# Side-chain swaps in a minibinder against a Myxococcaceae DUF5666 protein

The binder covered a face of β-strands, and the loops flanking it, on a DUF5666 domain-containing protein from Myxococcaceae. The binder was a helical miniprotein of 80 residues. All structures were computed models, and all binding outcomes were predictions drawn from them rather than measurements.

Target sequence: MFMKKAAIGLGLAMLAVGGNAWAGFKQGFPVVIHTSVNAFGGDIGAIRNTADNMQFIQITFEGRVIGNNSVMFFVRDASGNSAMCSSSDPKILEAAHSITSDSAIMVYHDGAGSCNNVQVIATSVNPPKQP

Starting binder: DLEERLLKVGFSPEEVEKFMEDAKKYIKEHGMSPKEIYKFLVKVITKLSKEEPADDPNFFRYMHKLMKLFREIMEELKSQ

Backbone model:
Amino acid sequence: MFMKKAAIGLGLAMLAVGGNAWAGFKQGFPVVIHTSVNAFGGDIGAIRNTADNMQFIQITFEGRVIGNNSVMFFVRDASGNSAMCSSSDPKILEAAHSITSDSAIMVYHDGAGSCNNVQVIATSVNPPKQP
Amino acid sequence: DLEERLLKVGFSPEEVEKFMEDAKKYIKEHGMSPKEIYKFLVKVITKLSKEEPADDPNFFRYMHKLMKLFREIMEELKSQ
Repeated sequence: MFMKKAAIGLGLAMLAVGGNAWAGFKQGFPVVIHTSVNAFGGDIGAIRNTADNMQFIQITFEGRVIGNNSVMFFVRDASGNSAMCSSSDPKILEAAHSITSDSAIMVYHDGAGSCNNVQVIATSVNPPKQP
Repeated sequence: DLEERLLKVGFSPEEVEKFMEDAKKYIKEHGMSPKEIYKFLVKVITKLSKEEPADDPNFFRYMHKLMKLFREIMEELKSQ
């Protein structure tokens, strides 16, 4: 009796979702922080689509007239844990400039605030920002 | 110096005193290596960021200033 009512409601919700003709497989991932391997990342599009108000990814580029340009990564996971690193390495800056609002990223650091590897993932699996 | 820089970011005098006390205790117990200082600063960031929702634009301005200060601290420490 209870399960039949829940199954009917679930079925109607499934039909409504099916009316949005998304082509292809879609799957995103949340902000992850892997302290044991000095890594963090997330799927920017998927995070915008979550209902929670804790998760974010922030990428800040700073241009300087004097000194080196830099990029800083700052993330917070759903539990409120944070991670960060920065770099002025031209190779890191080049990779980071390819990031869009639909990118997924994974960032590796030295455990002391310097980024040493940035992966920018462009894939049809990453969901776009939802209205 | 560091106390003045923390005030400029937006720490109260009481928060500066607490930060300096906690940093001195942490350094006494764990040393001053870049990895240990980074861990301490991440703990401070995590505590402060848990108190604010992500949808407050004042939060991001404040945290940006703090993150720049912490980056400067790590750069100074590594240049020793």

The target's strands presented a hydrophobic patch of F56, M72, F74 and M84, bordered by polar residues including Q58, E62, R76 and S82. The target loop around N53 lay to one side, and the D110–G113 loop to the other. The binder met this surface with its third and fourth helices and the loop joining them. Each mutant was made from, and compared with, the current lead, which was initially the starting design.

## K50→D

K50→D was predicted to bind worse than the starting design. The binder's K50, in helix 3, had rested against target G80, whereas aspartate only grazed target M54, R76 and G80. The shorter side chain probably lacked the reach to keep that contact, and a nearby arginine did not make up for it.

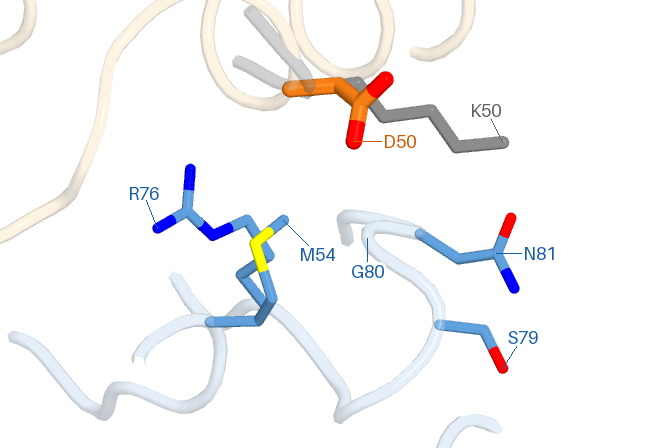
K50→D near target M54, R76 and G80, with the old side chain in gray, the new one in orange and target residues in blue. The close-ups each come from a single predicted structure, whose polar contacts are dashed; the text follows the consensus of the predictions, so the two can differ.

## Y38→N

Y38→N was a probable severe impairment. The binder's Y38, in helix 3, had hydrogen-bonded to the backbone of target M84 while lying against M84, H109 and G111–G113. The mutant could not be placed reliably on the target, which suggested that a small amide could not replace the broad ring and its distant hydroxyl.

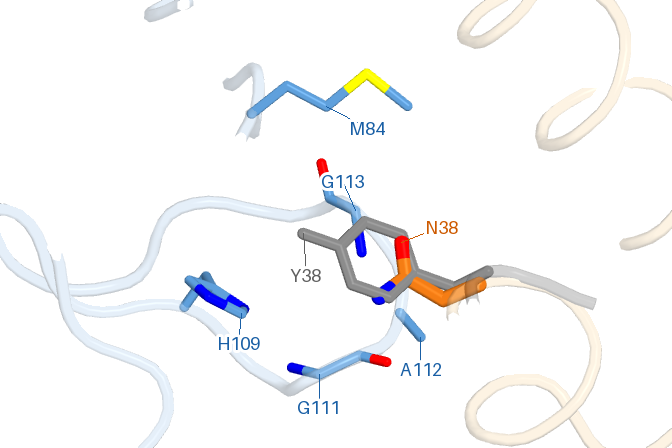
Y38→N laid onto the earlier design's pose, with target M84, H109 and G111–G113.

## F70→L

In the F70→L variant, the binder's predicted hold was far weaker. The binder's F70, in helix 4, had touched target M84, and with leucine the model found no dependable binding position. Hydrophobicity alone was apparently insufficient, and the ring may have supported either the interface or the binder's own fold.

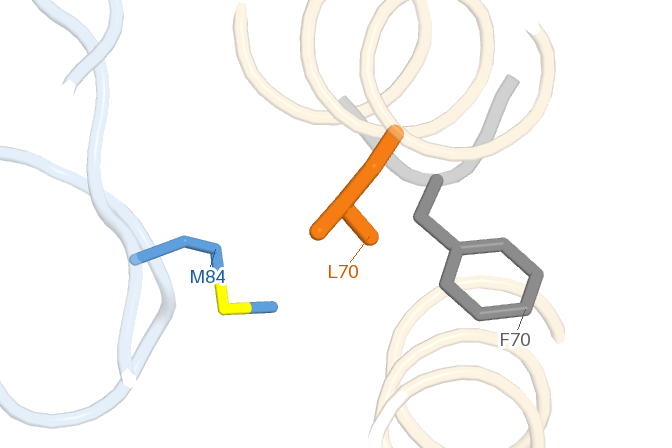
F70→L beside target M84.

## T46→S

T46→S was predicted to be roughly equivalent to the current lead, which was retained. Both residues at this helix 3 position hydrogen-bonded to the backbone of target S82, so the hydroxyl seemed to matter more than threonine's methyl group. Added contacts with target G80, N53 and R76 brought no clear benefit.

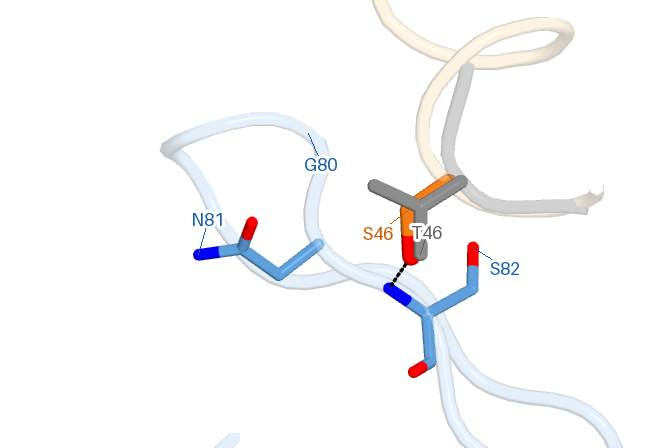
T46→S beside target G80, N81 and S82.

## R71→L

R71→L was a probable improvement. The binder's R71, in helix 4, had formed a salt bridge with target E62 and a hydrogen bond with target S70, but it also sat near the like charge of target R64. Leucine instead settled against target M72, M84, C85 and G113, while binder F60 and H64 gained contacts with target Q58.

Nonpolar packing and relief from repulsion plausibly outweighed the lost salt bridge. This mutant became the current lead.

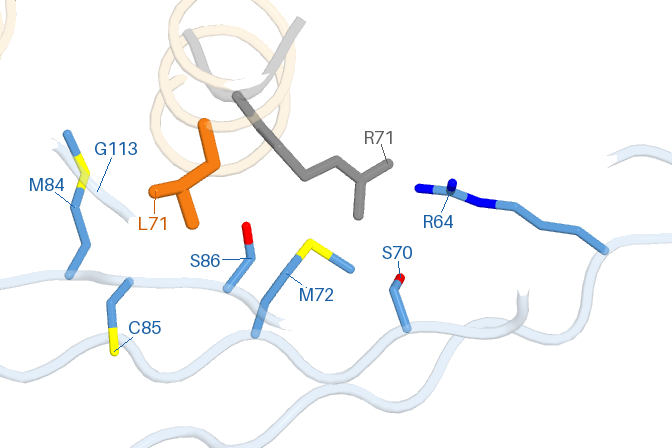
R71→L among target R64, S70, M72, M84, C85 and G113.

## Y38→A

With Y38→A, the modeled hold on the target was much weaker, and no trustworthy pose emerged. Alanine removed both the ring that covered target G111–G113 and the hydroxyl able to reach the backbone of target M84. Leucine at binder position 71 evidently did not make the tyrosine dispensable.

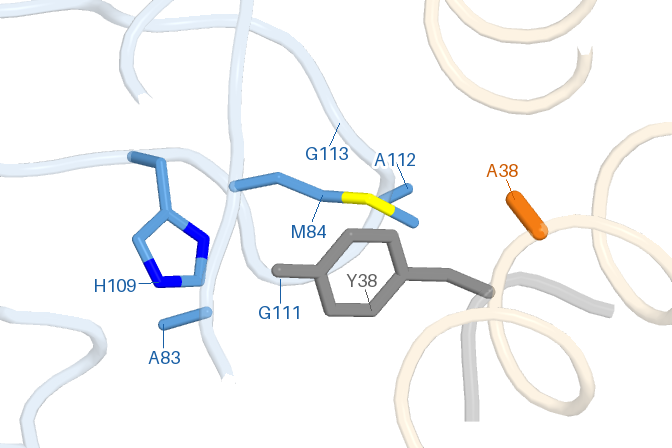
Y38→A laid onto the earlier design's pose, with target M84, H109 and G111–G113.

## M67→A

M67→A was predicted to bind better than the current lead. The binder's M67, in helix 4, had lain against target M72, F74 and M84, and alanine kept only M72 and F74. Binder Y38 and K68 also lost packing against target M84 and M72, respectively.

These losses did not explain the gain, although a small residue may have let the helix sit more comfortably over bulky target side chains. The swap was carried forward with R71→L.

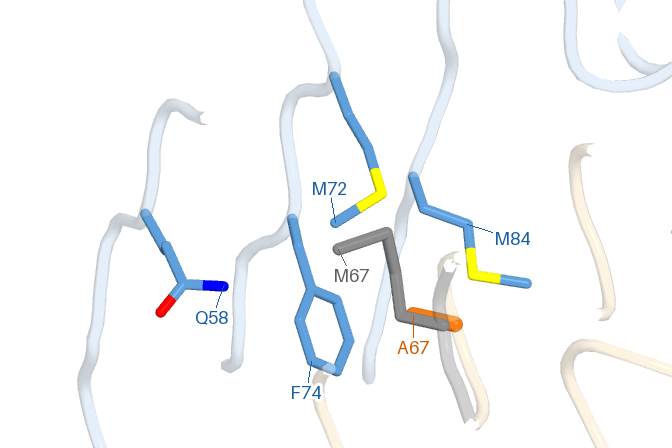
M67→A facing target M72, F74 and M84.

## Y38→L

Y38→L was a probable major setback, and the complex could not be modeled with confidence. Leucine offered nonpolar bulk, but it had neither a flat ring to lay against target H109 and G111–G113 nor a donor for the backbone of target M84. This site appeared to need more than a generic hydrophobic residue.

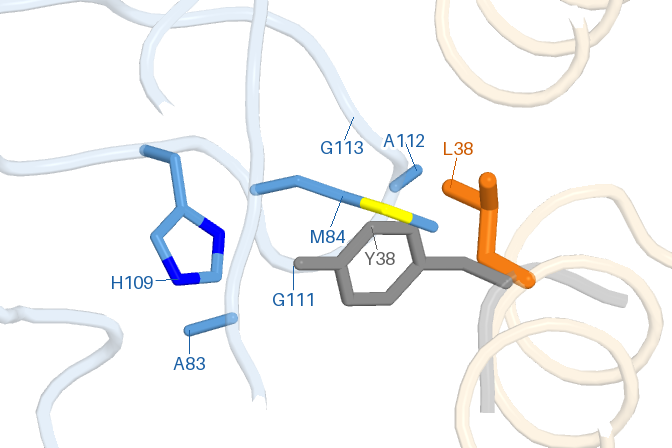
Y38→L laid onto the earlier design's pose, with target M84, H109 and G111–G113.

## T46→S with A67 and L71

In this background, T46→S left the predicted hold essentially unchanged. Serine again preserved the hydrogen bond to the backbone of target S82, although binder S49 lost one to target R76. Either small hydroxyl residue seemed adequate, and the current lead kept threonine.

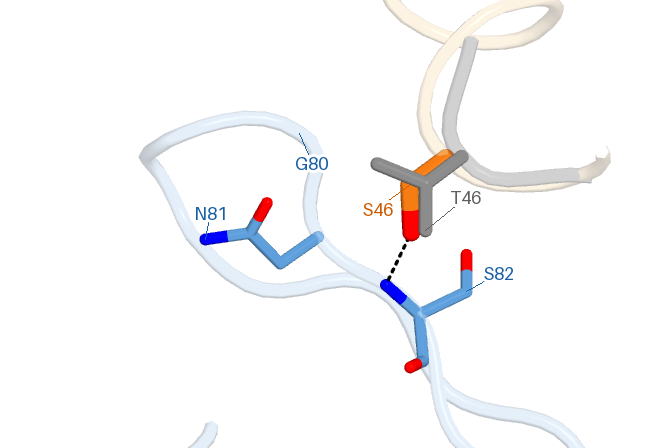
T46→S with target G80, N81 and S82.

## H64→Y

H64→Y was predicted to perform about as well as the current lead. The binder's H64, in helix 4, had hydrogen-bonded to target Q58 and touched target T60. Tyrosine gave up the bond but lay against target Q58, T60 and M72. Broader packing may have offset the lost polar contact, and the swap was not adopted.

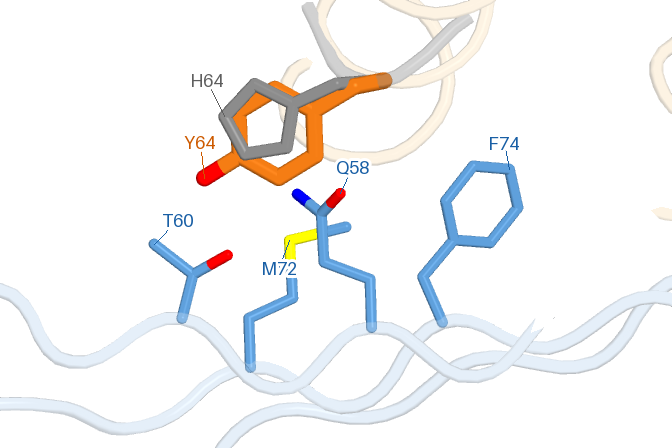
H64→Y near target Q58, T60 and M72.

## K35→E/I45→V/L71→P

K35→E/I45→V/L71→P was a probable large impairment. In the binder's helix 3, E35 touched target A112, where lysine had only skimmed the loop, and V45 kept isoleucine's contacts with target F74 and M84. P71 met target S86 instead of M72, M84, C85 and G113.

Proline may have distorted helix 4 as well as surrendering leucine's packing, but none of these swaps was tested alone.

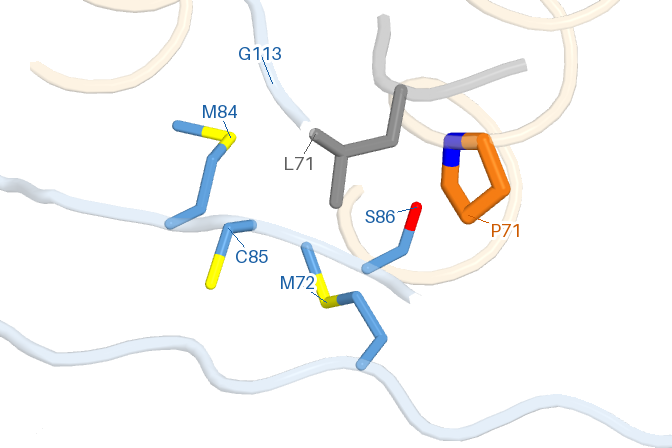
L71→P with target M72, M84, C85, S86 and G113.

## Y38→Q

In the Y38→Q variant, the computed hold was far weaker. Glutamine touched target A112 and hydrogen-bonded to target S114, but it lost tyrosine's bond to the backbone of target M84. The binder shifted, and its T46, S49 and F60 lost contacts with target S82, R76 and F56, respectively.

A new salt bridge between binder K35 and target D110 did not compensate. The tyrosine therefore seemed to help set the position of the whole binder.

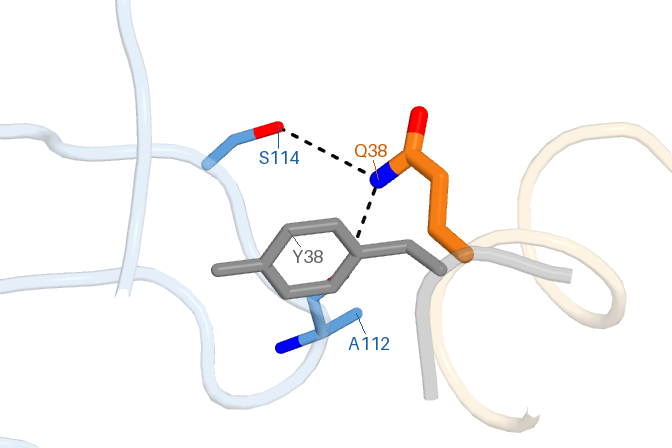
Y38→Q near target A112 and S114, with the old binder laid onto the new pose.

## H64→N

H64→N was predicted to bind worse than the current lead. Asparagine kept the hydrogen bond to target Q58 but lost the contact with target T60, and binder F60 drew away from target F56 and Q58. Since histidine and tyrosine had fared alike, packing by a ring may have been useful in this background.

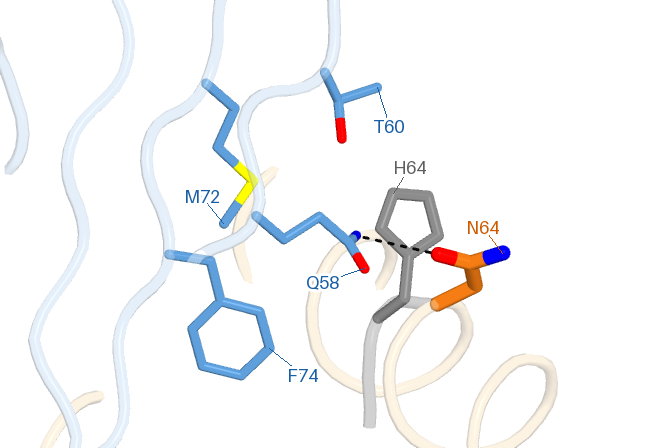
H64→N near target Q58 and T60.

## A67→L

A67→L was a probable impairment. Leucine regained the contact with target M84 that methionine had made, but binder H64 lost its hydrogen bond to target Q58, and binder K68 approached the like charge of target R64. Alanine had now outperformed both larger residues, consistent with limited room over target M72 and F74.

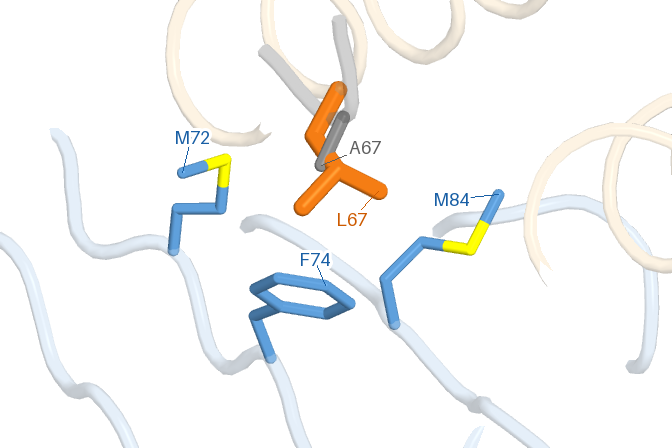
A67→L facing target M72, F74 and M84.

## V9→I/H64→N/L71→Q

With V9→I/H64→N/L71→Q, the predicted hold was weaker. Binder position 9, in helix 1, stayed clear of the target, and N64 again bonded to target Q58 without touching T60. Q71 gained a hydrogen bond to target S86 but lost leucine's contact with target M84. H64→N had been unfavorable alone, so the decline could not be assigned to the glutamine.

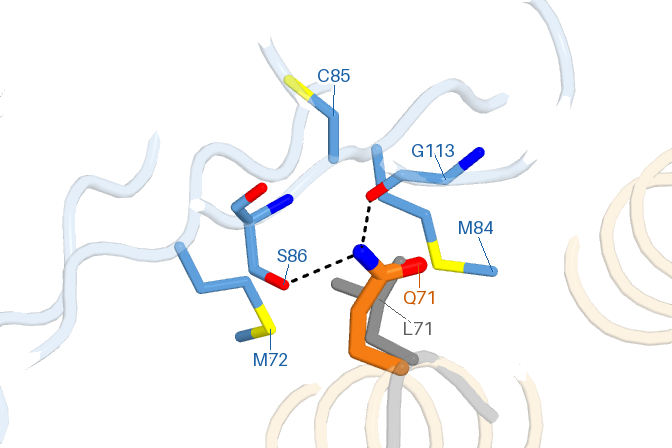
L71→Q among target M72, M84, C85, S86 and G113.

## I45→Y/T46→L/L71→M

I45→Y/T46→L/L71→M was predicted to be far worse than the current lead and gave no reliable complex. Tyrosine may have crowded the space that binder I45 filled against target F74 and M84. L46 had no hydroxyl for the backbone of target S82, and M71 put a longer chain against the hydrophobic patch. Their separate effects remained unresolved.

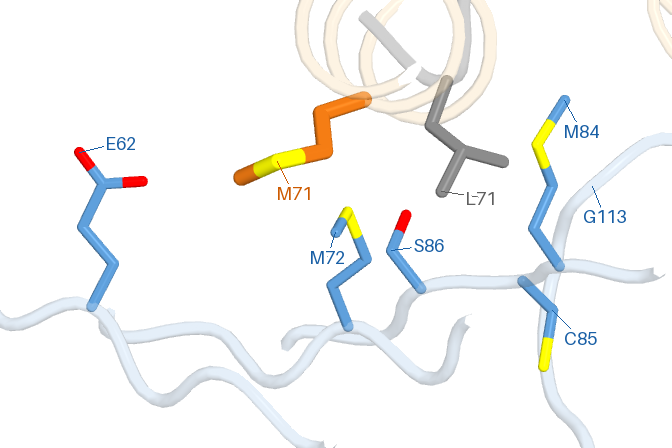
L71→M laid onto the earlier design's pose, with target M72, M84, C85 and G113.

## Y38→N/K68→E/K78→L

Y38→N/K68→E/K78→L was a probable severe impairment, with the binder's placement left uncertain. Besides removing the tyrosine, it replaced the helix 4 lysines that had formed salt bridges, binder K68 with target E62 and binder K78 with target D110. Y38→N alone had been very damaging in the starting design, so this mutant revealed little about either lysine.

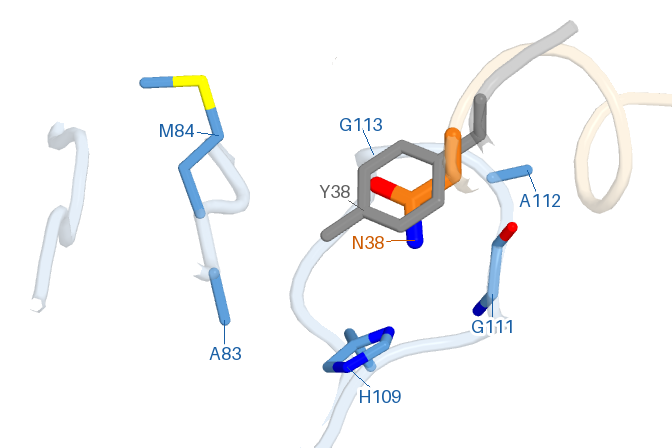
Y38→N with target M84, H109 and G111–G113.

## A54→R/Y62→E/H64→N

In the A54→R/Y62→E/H64→N variant, the binder's predicted hold was stronger. A54, in the binder's connecting loop, had only brushed target N53. Arginine hydrogen-bonded to the backbone of target I47, T50, D52 and Q55 and to the T50 side chain, while its own backbone paired with that of target N53. Binder position 62 made no lasting target contact with either residue, and N64 kept the bond to target Q58.

Arginine's long, donor-rich side chain suits a cluster of backbone carbonyls. It was a plausible source of the gain, since H64→N alone had been unfavorable, but neither it nor Y62→E was isolated. All three swaps entered the current lead.

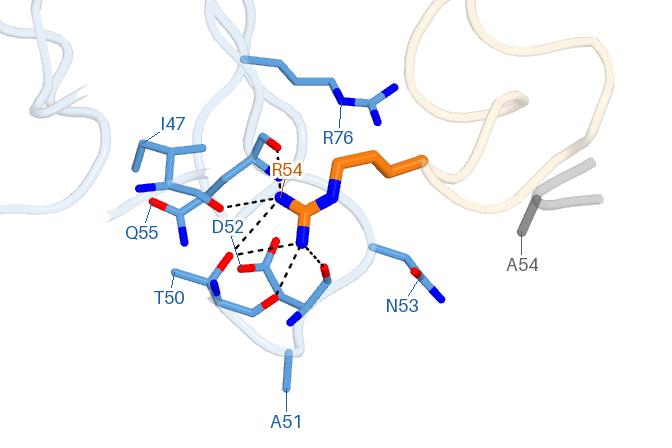
A54→R among target I47, T50, D52, N53 and Q55, with the old binder laid onto the new pose.

## R5→Q/K35→R/D55→S

R5→Q/K35→R/D55→S was predicted to bind far worse than the current lead. Binder position 5, in helix 1, remained off the interface, and R35 gained a hydrogen bond to the backbone of target D110. In the binder's loop, S55 lost the hydrogen bond and packing that aspartate had made with target N53.

The binder shifted, and its S49 and E52 lost their backbone bonds to target R76. Either a loosened loop or the new contact at position 35 could have contributed.

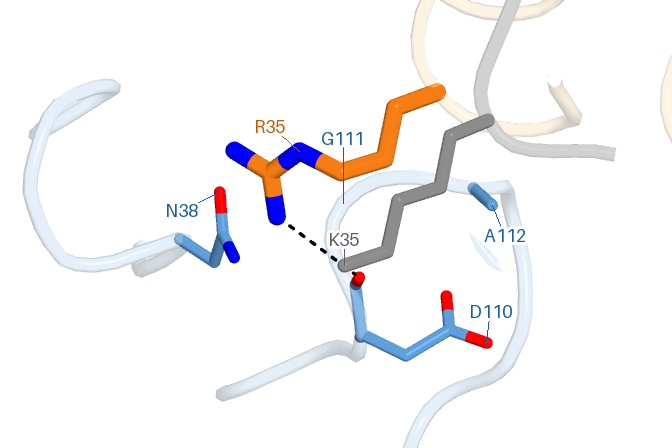
K35→R near target D110, G111 and A112.

## The final design

The best design carried A54→R/Y62→E/H64→N/M67→A/R71→L. It was predicted to bind far better than the starting design, and its interface was modeled with confidence.

Final binder: DLEERLLKVGFSPEEVEKFMEDAKKYIKEHGMSPKEIYKFLVKVITKLSKEEPRDDPNFFREMNKLAKLFLEIMEELKSQ

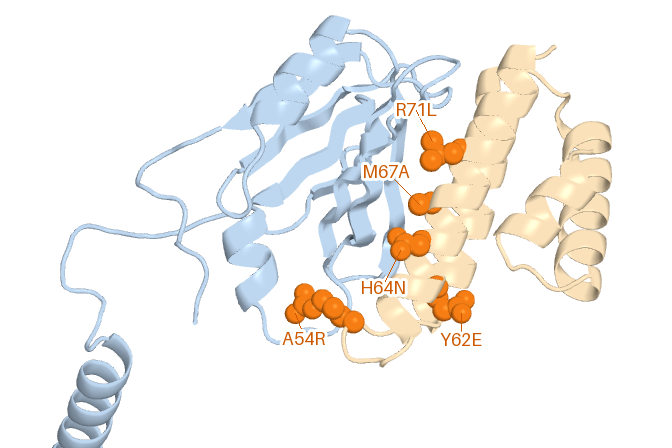
The final complex, with the target in pale blue, the binder in pale orange and the side chains that differ from the start as orange spheres.

## What the predictions favored on this target

The clearest preference was for tyrosine at binder position 38, lying against target H109 and G111–G113 and bonding to the backbone of target M84. Over the target's hydrophobic patch, the predictions favored phenylalanine at binder position 70, a small residue at 67 and leucine rather than arginine at 71. Binder I45, F59, M63 and L66 completed that surface.

At the rim, either threonine or serine at binder position 46 served the backbone of target S82, and lysine was preferred to aspartate at 50. The best model engaged the target's N53 loop through binder R54 and D55, although their individual contributions were untested. Binder position 64 faced target Q58, where histidine and tyrosine fared alike and asparagine succeeded only alongside other swaps.

The predictions argued against replacing binder Y38 or F70, adding bulk at 67 and, less directly, placing proline at 71. They also cautioned against judging a swap by added contacts, since alanine at 67 touched less of the target than methionine or leucine and was favored over both.